# A nanobody interface with ribosomal protein eS4z

## The starting interface

The starting design is a nanobody (VHH) directed at eS4z, a protein of the eukaryotic small ribosomal subunit. All structures and binding effects here are computed, and none has been measured.

Target sequence: MARGLKKHLKRLNAPKHWMLDKLGGAFAPKPSSGPHKSRECLPLVLIIRNRLKYALTYREVISILMQRHIQVDGKVRTDKTYPAGFMDVVSIPKTNENFRLLYDTKGRFRLHSIKDEEAKFKLCKVRSIQFGQKGIPYLNTYDGRTIRYPDPLIKPNDTIKLDLEENKIVEFIKFDVGNVVMVTGGRNRGRVGVIKNREKHKGSFETIHIQDSTGHEFATRLGNVYTIGKGTKPWVSLPKGKGIKLTIIEEARKRLSAQQA

Starting design: EVKLVESGGGLVQPGGSLRLSCAASGFTIRYYEMGWYRQTPGKQRDLVADIGGSGSTKYGDSVKGRFTISRDNTKNTVYLQMNSLKPEDTAVYYCAASRPFFGGDKYWGQGTQVTVSS

Here is the predicted structure of the unmutated complex.
């Protein structure tokens, strides 16, 4: 009855934020092992074919990848199901394009176009600090990186600014009240605001209260919070909407105003 | 069937302006590098302007600062705004489309004549 590892994923079981079309058949790409969890990633095949549309067919995706046209975080990737994810930099030298994978306010991945200067770094949330052989400290990030000799002030849930060429910590941001964050999970995924309050609960569960720039408040769990800047200023550029989720009434008013213009 | 149709050519005085349009059908220009080329009798087609899917542009040396290429993906159309026209700009202007990674063959329009004379 049991077979080995399944090589395919049925479309109906794929993450909804991939926005797969029924006409694409019954199957979805199964992400390879890598820096991002399978349900929190956007595989390169979907980036190239479905989002950027530089390929019309699966074979064309393979051709672009095997010609070494696609880089993620400065490294060439040739795996069509490589699990790119939140905050990754996707670069295409042939077209002189750089994108940062961010969430839009509806919780879907957006390939946000960025300038060359911004493409040289990424923000990484700290998962853990541990000590290896001979007491050497190591920092582990949520995107699977391990960095030796981190600043001792850096703690789990802080955010580091990582130079992608050197793989070195340039700066860091403490997870703290007053800092701007983006939500990376739950119903508020893609929303941006400033941390206003932290509530600890039994079992290491924490609720983080966030207020956006329009004054709307919402809450999420600590695991869904990714600090993106110190104070109110993000350290990365944000896609259109800048993480502000409009109510149904506000969206209707915005559409009516655009029609009259 | 892929089709490119140029329009907007004509006769104009030196120093004048024209706006060329290239309407595409049978494909969406969103995924294509789009360009304008020009040809005088007895010579090869020369690049005038090119615009990629991301909006990045490239211009021939003789037209920099005078010509502007743009695209409107919702109308599936590419434009060439030609200002400060000179007699040496006289040529047949062709619209071209190619894919960034699979662009061995270009699709060409029929051309539109631009004549700059006093």
């Amino acid at each position: 009855m049991a077979r080995g590892l399944k090589k395919h994923l049925k479309r109906l079981n794929a993450p909804k934020h991939w926005m797969l079309d029924k006409l694409g058949g019954a199957f979805a790409p199964k992400p390879s092992s890598g820096p991002h969890k399978s349900r929190e990633c956007l595989p390169l095949v979907l980036i190239i074919r479905n989002r950027l549309k530089y390929a019309l067919t699966y074979r064309e995706v393979i051709s672009i990848l095997m010609q070494r046209h696609i880089q993620v975080d400065g490294k060439v990737r040739t795996d069509k199901t490589y699990p790119a994810g939140f905050m990754d930099v996707v670069s295409i030298p042939k077209t002189n394009e750089n994108f940062r994978l961010l969430y839009d306010t509806k919780g879907r991945f957006r390939l946000h176009s960025i300038k060359d200067e911004e493409a040289k770094f990424k923000l990484c949330k700290v998962r853990s600090i541990q000590f290896g052989q001979k007491g050497i400290p190591y920092l582990n990030t949520y995107d699977g990186r391990t960095i030796r000799y981190p600043d001792p002030l850096i703690k789990p849930n802080d955010t580091i600014k990582l130079d992608l060429e050197e793989n070195k910590i340039v700066e860091f941001i403490k997870f703290d009240v007053g800092n701007v964050v983006m939500v990376t999970g739950g119903r508020n995924r893609g929303r941006v605001g400033v941390i206003k309050n932290r509530e600890k609960h039994k079992g290491s569960f924490e609720t983080i209260h966030i207020q956006d720039s329009t004054g709307h408040e919402f809450a999420t769990r600590l695991g869904n919070v990714y600090t993106i800047g110190k104070g109110t200023k993000p350290w990365v550029s944000l896609p259109k909407g800048k993480g502000i989720k409009l109510t149904i009434i506000e969206e209707a008013r915005k559409r009516l105003s655009a029609q009259q213009a | 069937e892929v089709k490119l149709v140029e329009s907007g050519g004509g006769l104009v005085q030196p120093g004048g302006s024209l706006r060329l349009s290239c309407a595409a059908s049978g494909f969406t220009i969103r995924y294509y590098e789009m360009g304008w080329y020009r040809q005088t009798p007895g010579k090869q087609r020369d690049l005038v302007a090119d615009i990629g899917g991301s909006g990045s542009t490239k211009y021939g040396d003789s037209v920099k600062g005078r010509f502007t290429i743009s695209r409107d993906n919702t109308k599936n159309t590419v434009y060439l705004q030609m200002n400060s026209l000179k007699p040496e700009d006289t040529a047949v202007y062709y619209c071209a489309a190619s894919r960034p990674f699979f662009g061995g063959d270009k699709y060409w329009g029929q051309g539109t004549q631009v004549t700059v004379s006093s």

Residues are numbered sequentially along each chain, not by an antibody scheme. The binder sits mainly on its CDR3 loop, where R99 forms a salt bridge with target E60, P100 rests on target Y54, and F101 and F102 meet a patch around target I64. From CDR1, Y31 touches target K53, and from CDR2, S54 touches target E97. This is the first working design, the one on which new mutations are made.

## CDR3 and its flanking contacts

R99→Y replaces the arginine that lies against target L56 and pairs with E60. The mutation is predicted to impair binding, and the design has no reliable placement on the target. Tyrosine cannot form a salt bridge, so the lost charge pairing is a likely cause.

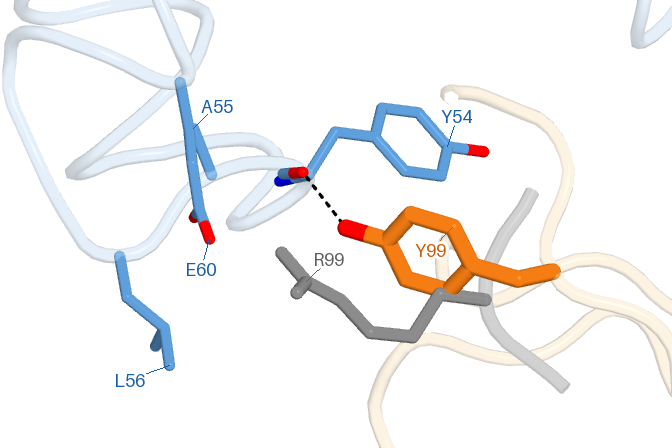
R99→Y near target Y54, A55, L56 and E60, with the old side chain in gray, the new one in orange and target residues in blue. Only one of the repeated predictions is pictured each time, with dashes for its possible hydrogen bonds; the text goes by what most predictions agree on, which may be fewer bonds.

Y31→E/P100→E puts acids in place of residues that touch target K53 and Y54, respectively. This design is expected to be a weaker binder. Its pose is uncertain. Trading two rings for charged groups may cost packing, though the effect cannot be assigned to either mutation.

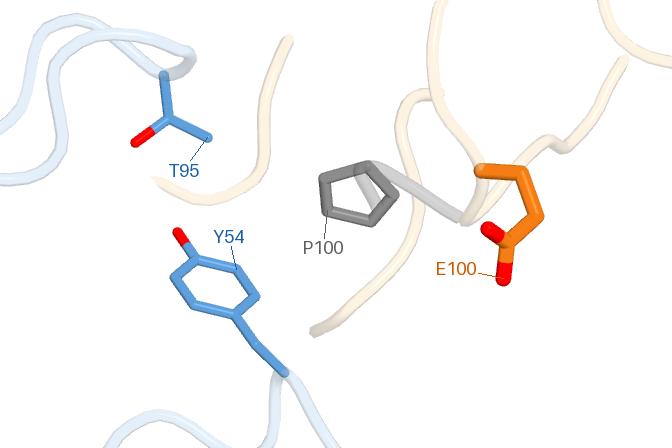
P100→E beside target Y54 and T95, with the variant laid onto the earlier design's pose.

F102→K changes the ring that rests on E60, S63 and I64 in a target helix. The modelled interaction gets weaker, and no clear binding mode emerges. Although lysine could in principle pair with target E60, nonpolar contact with the helix probably matters more here.

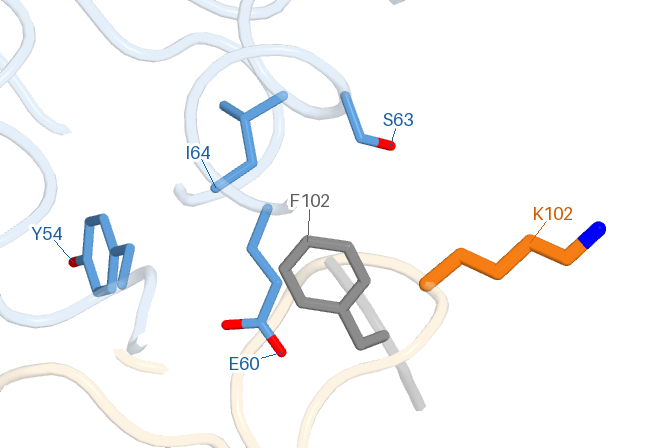
F102→K with target Y54, E60, S63 and I64.

Y31→K/P100→T/F101→L/F102→L alters the contacts with target K53 and Y54, along with both phenylalanines. F101 lies among target Y54, I64, H69, I92 and K94, and F102 lies on the helix. Predicted binding is about the same, and the starting design is kept. K31 and T100 both touch target Y54. L101 retains the ring's partners and adds a backbone hydrogen bond to target Q67, while L102 keeps E60 and I64 but loses S63. Leucine thus appears able to stand in for both rings, at least in this combination.

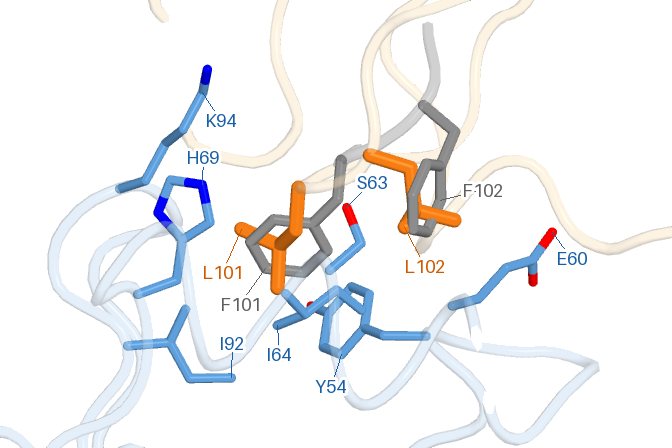
F101→L/F102→L among target Y54, E60, S63, I64, H69, I92 and K94.

S54→R/F102→Y enlarges the serine next to target E97 and adds a hydroxyl to the ring on the helix. The pair is expected to hurt binding. With no dependable structure, the cause stays open: arginine may be too bulky, or the hydroxyl poorly accommodated.

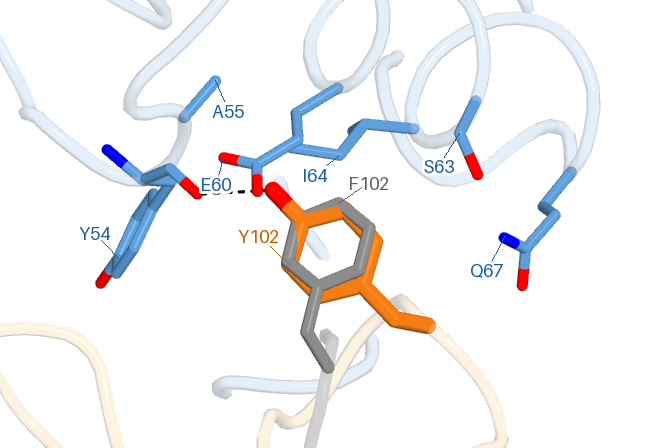
F102→Y near target Y54, A55, E60, S63, I64 and Q67.

R30→E/Y31→F/S54→R/F101→Y spans all three loops. R30 has no consistent partner, Y31 and S54 touch target K53 and E97, and F101 occupies the site around target I64 and I92. Binding is predicted to weaken, and the new contacts cannot be established. Any of the mutations could contribute, including S54→R, which the previous design shares.

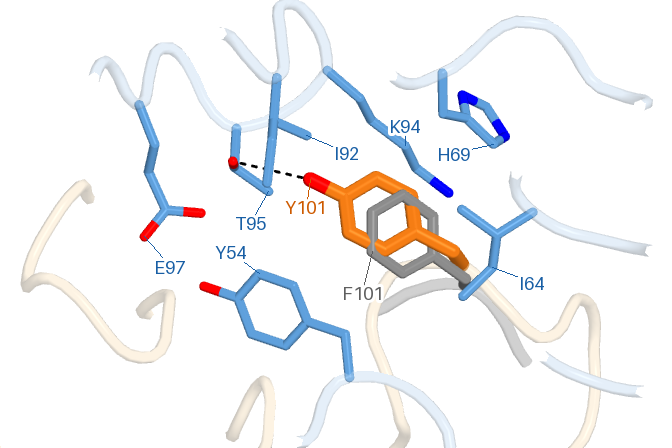
F101→Y among target Y54, I64, H69, I92, K94, T95 and E97.

## The surface around target Y54 and E97

E33→D/G52→K changes two binder positions that make no lasting contact with the target. The result is expected to be a stronger binder and becomes the working design. K52 now lies against target E97, and D33 grazes target Y54. A positive side chain beside an acidic one plausibly helps, but no salt bridge is seen and neither mutation is tested alone.

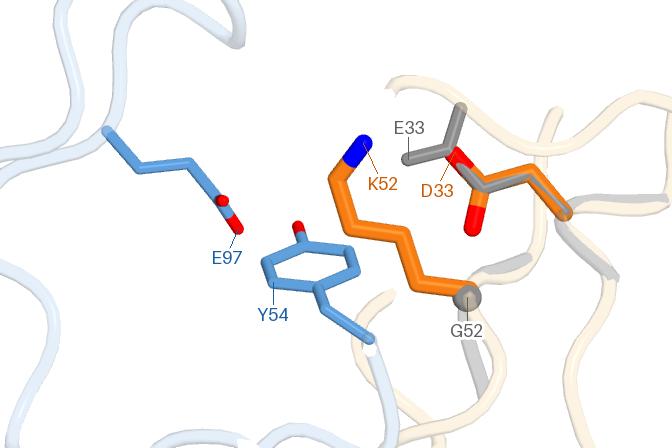
E33→D/G52→K near target Y54 and E97, with the old binder laid onto the new pose.

S54→V/F101→Y is made on this background, where S54 touches target L52 and F101 reaches T95 as well as its earlier partners. The modelled interaction gets much weaker, leaving the binder without a well-defined position. A hydroxyl in the largely nonpolar site of F101 is one possible cause, though the valine may also contribute.

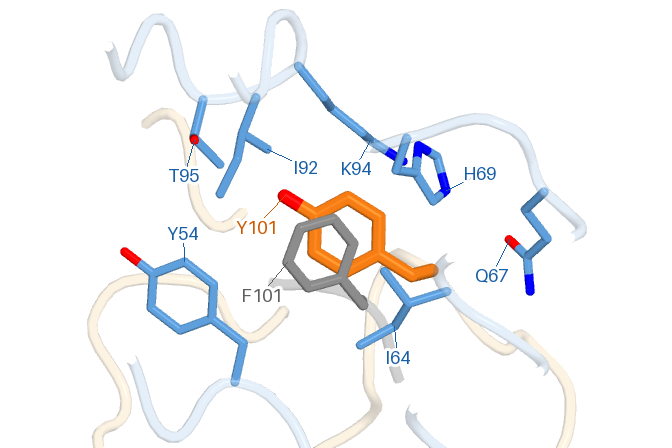
F101→Y with target Y54, I64, Q67, H69, I92, K94 and T95.

Y31→P removes a CDR1 tyrosine that, in the working design, leans on target K53, A55 and L56. The mutation is predicted to improve binding and is carried forward. The binder shifts, bringing P31 against target K53 and Y54. Binder R30 gains a hydrogen bond to the backbone of target L52. Binder S54 leaves L52, touches target E97 and hydrogen-bonds to the backbone of T95. The compact, rigid proline may let neighboring residues settle more favorably.

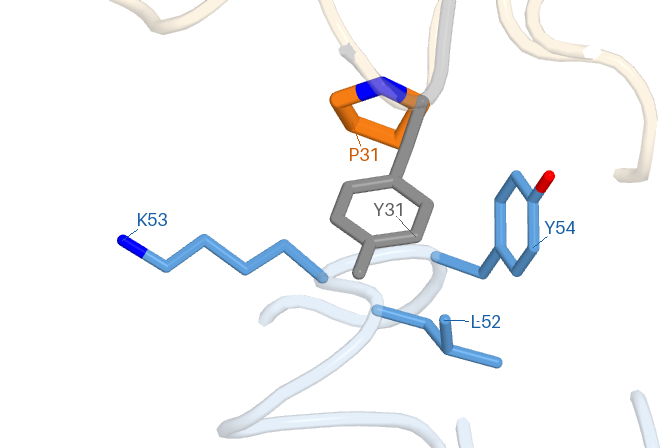
Y31→P beside target L52, K53 and Y54, with the old binder laid onto the new pose.

## The center of CDR3

R99→L puts a nonpolar side chain where arginine still contacts target L56 and pairs with E60. It is expected to hurt binding badly, and no trustworthy pose results. Leucine, like tyrosine before it, offers packing without charge, which suggests that the salt bridge is central to this position.

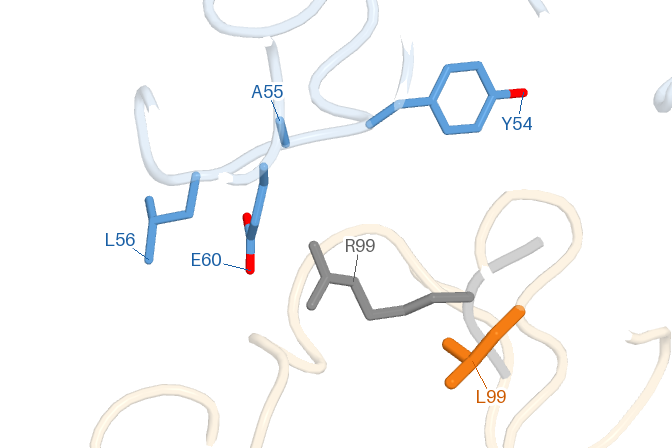
R99→L near target Y54, A55, L56 and E60.

F101→Y, now made alone, adds a hydroxyl to the ring surrounded by target Y54, I64, H69, I92, K94 and T95. This design is expected to be a much weaker binder. Its contacts are unresolved, but the site may lack room or a hydrogen-bond partner for the hydroxyl. That reading fits both earlier designs containing Y101, as well as the apparent tolerance of leucine.

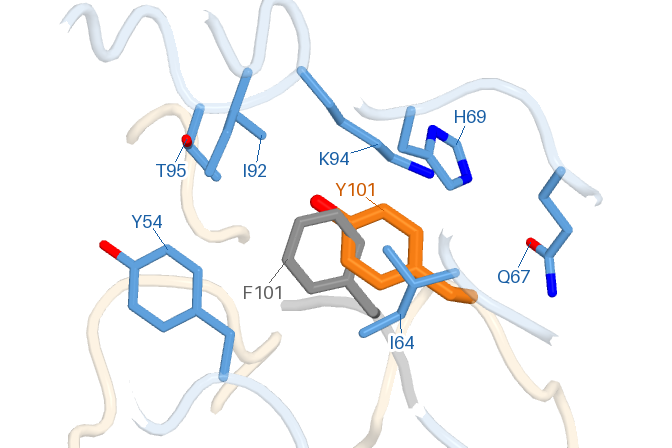
F101→Y amid target Y54, I64, Q67, H69, I92, K94 and T95.

P100→V replaces a proline that now touches target Y54 and T95. The modelled interaction gets stronger, and the valine joins the working design. V100 keeps both partners and adds target K94. Binder S54 now rests against T95 but gives up its hydrogen bond there and its contact with E97, while F101 loses touch with T95. The small, branched side chain probably fills this space better, although a freer backbone could also matter.

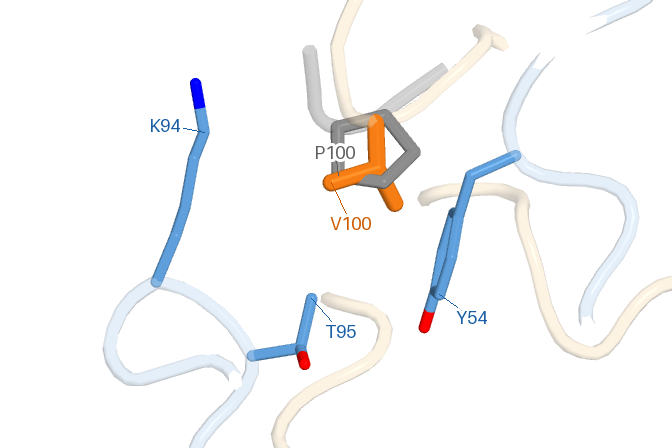
P100→V beside target Y54, K94 and T95.

## In and around the CDR1 and CDR3 contacts

Y32→F/M34→L/G103→P/D105→K changes loop residues that have no persistent partner on the target. Together the mutations are expected to help, and all are retained. None of the new residues makes steady contact either, though binder R30 now also reaches target Y54. The contacts explain little here. An effect on loop shape is possible, but no single mutation can be credited.

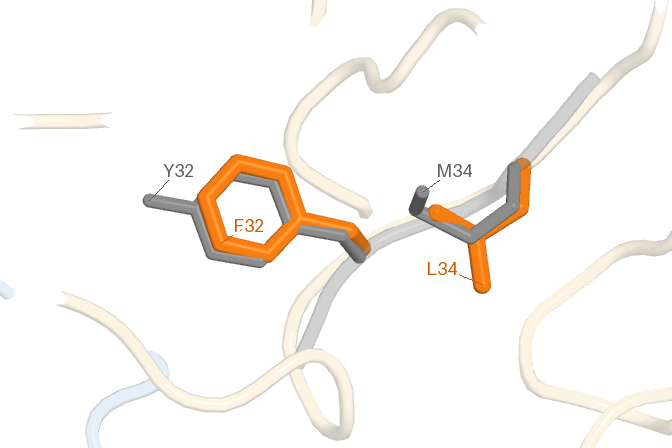
Y32→F/M34→L, with no target residue close enough to be drawn.

T28→D/R30→F/R99→N/V100→Y changes residues facing the target. T28 only brushes target K53, while R30 lies against L52, Y54 and F99 and forms a salt bridge with E97. Binder R99 engages target L56 and E60, and V100 touches K94 and T95. The combination is predicted to impair binding severely and is not kept. No credible arrangement of the complex emerges. Removing both salt-bridging arginines is a likely cause, and tyrosine may also crowd position 100.

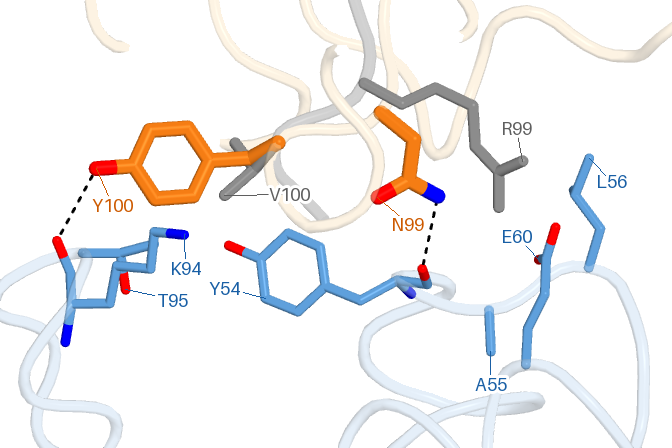
R99→N/V100→Y near target Y54, A55, L56, E60, K94 and T95.

## The whole interface

The best design overall carries Y31→P/Y32→F/E33→D/M34→L/G52→K/P100→V/G103→P/D105→K. It is expected to be a much stronger binder than the starting design, and its interface is predicted with moderate confidence.

Final design: EVKLVESGGGLVQPGGSLRLSCAASGFTIRPFDLGWYRQTPGKQRDLVADIKGSGSTKYGDSVKGRFTISRDNTKNTVYLQMNSLKPEDTAVYYCAASRVFFPGKKYWGQGTQVTVSS

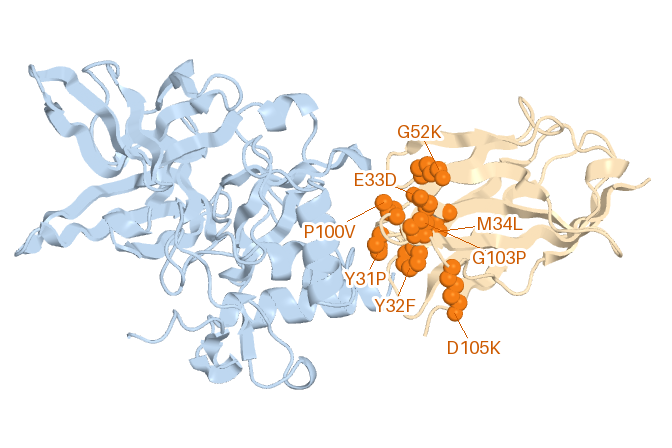
The final complex, with the target in pale blue, the binder in pale orange and side chains that differ from the start as orange spheres.

The predictions favor a nonpolar CDR3 center supported by arginines that pair with target acids. F101 fills the site around target Y54, I64 and I92, and F102 covers the helix at E60, S63 and I64. Leucine is tolerated at both positions in one combined design. R99 supplies the salt bridge to target E60, and R30 supplies one to E97, although its contribution is never isolated.

Beside these anchors, the predictions favor compact side chains: proline at 31 against target K53 and Y54, and valine at 100 against K94 and T95. Serine remains at 54, touching target T95 and N96, and larger replacements appear only in combined designs predicted to be weaker. D33/K52 and F32/L34/P103/K105 are favored as groups, despite making no steady contact in the final complex.

The clearest changes to avoid, according to the predictions, are removing the charge at 99, adding a hydroxyl at 101 and placing lysine at 102. Glutamate at 31 or 100 and tyrosine at 100 or 102 are also suspect, though only on the evidence of combined mutations.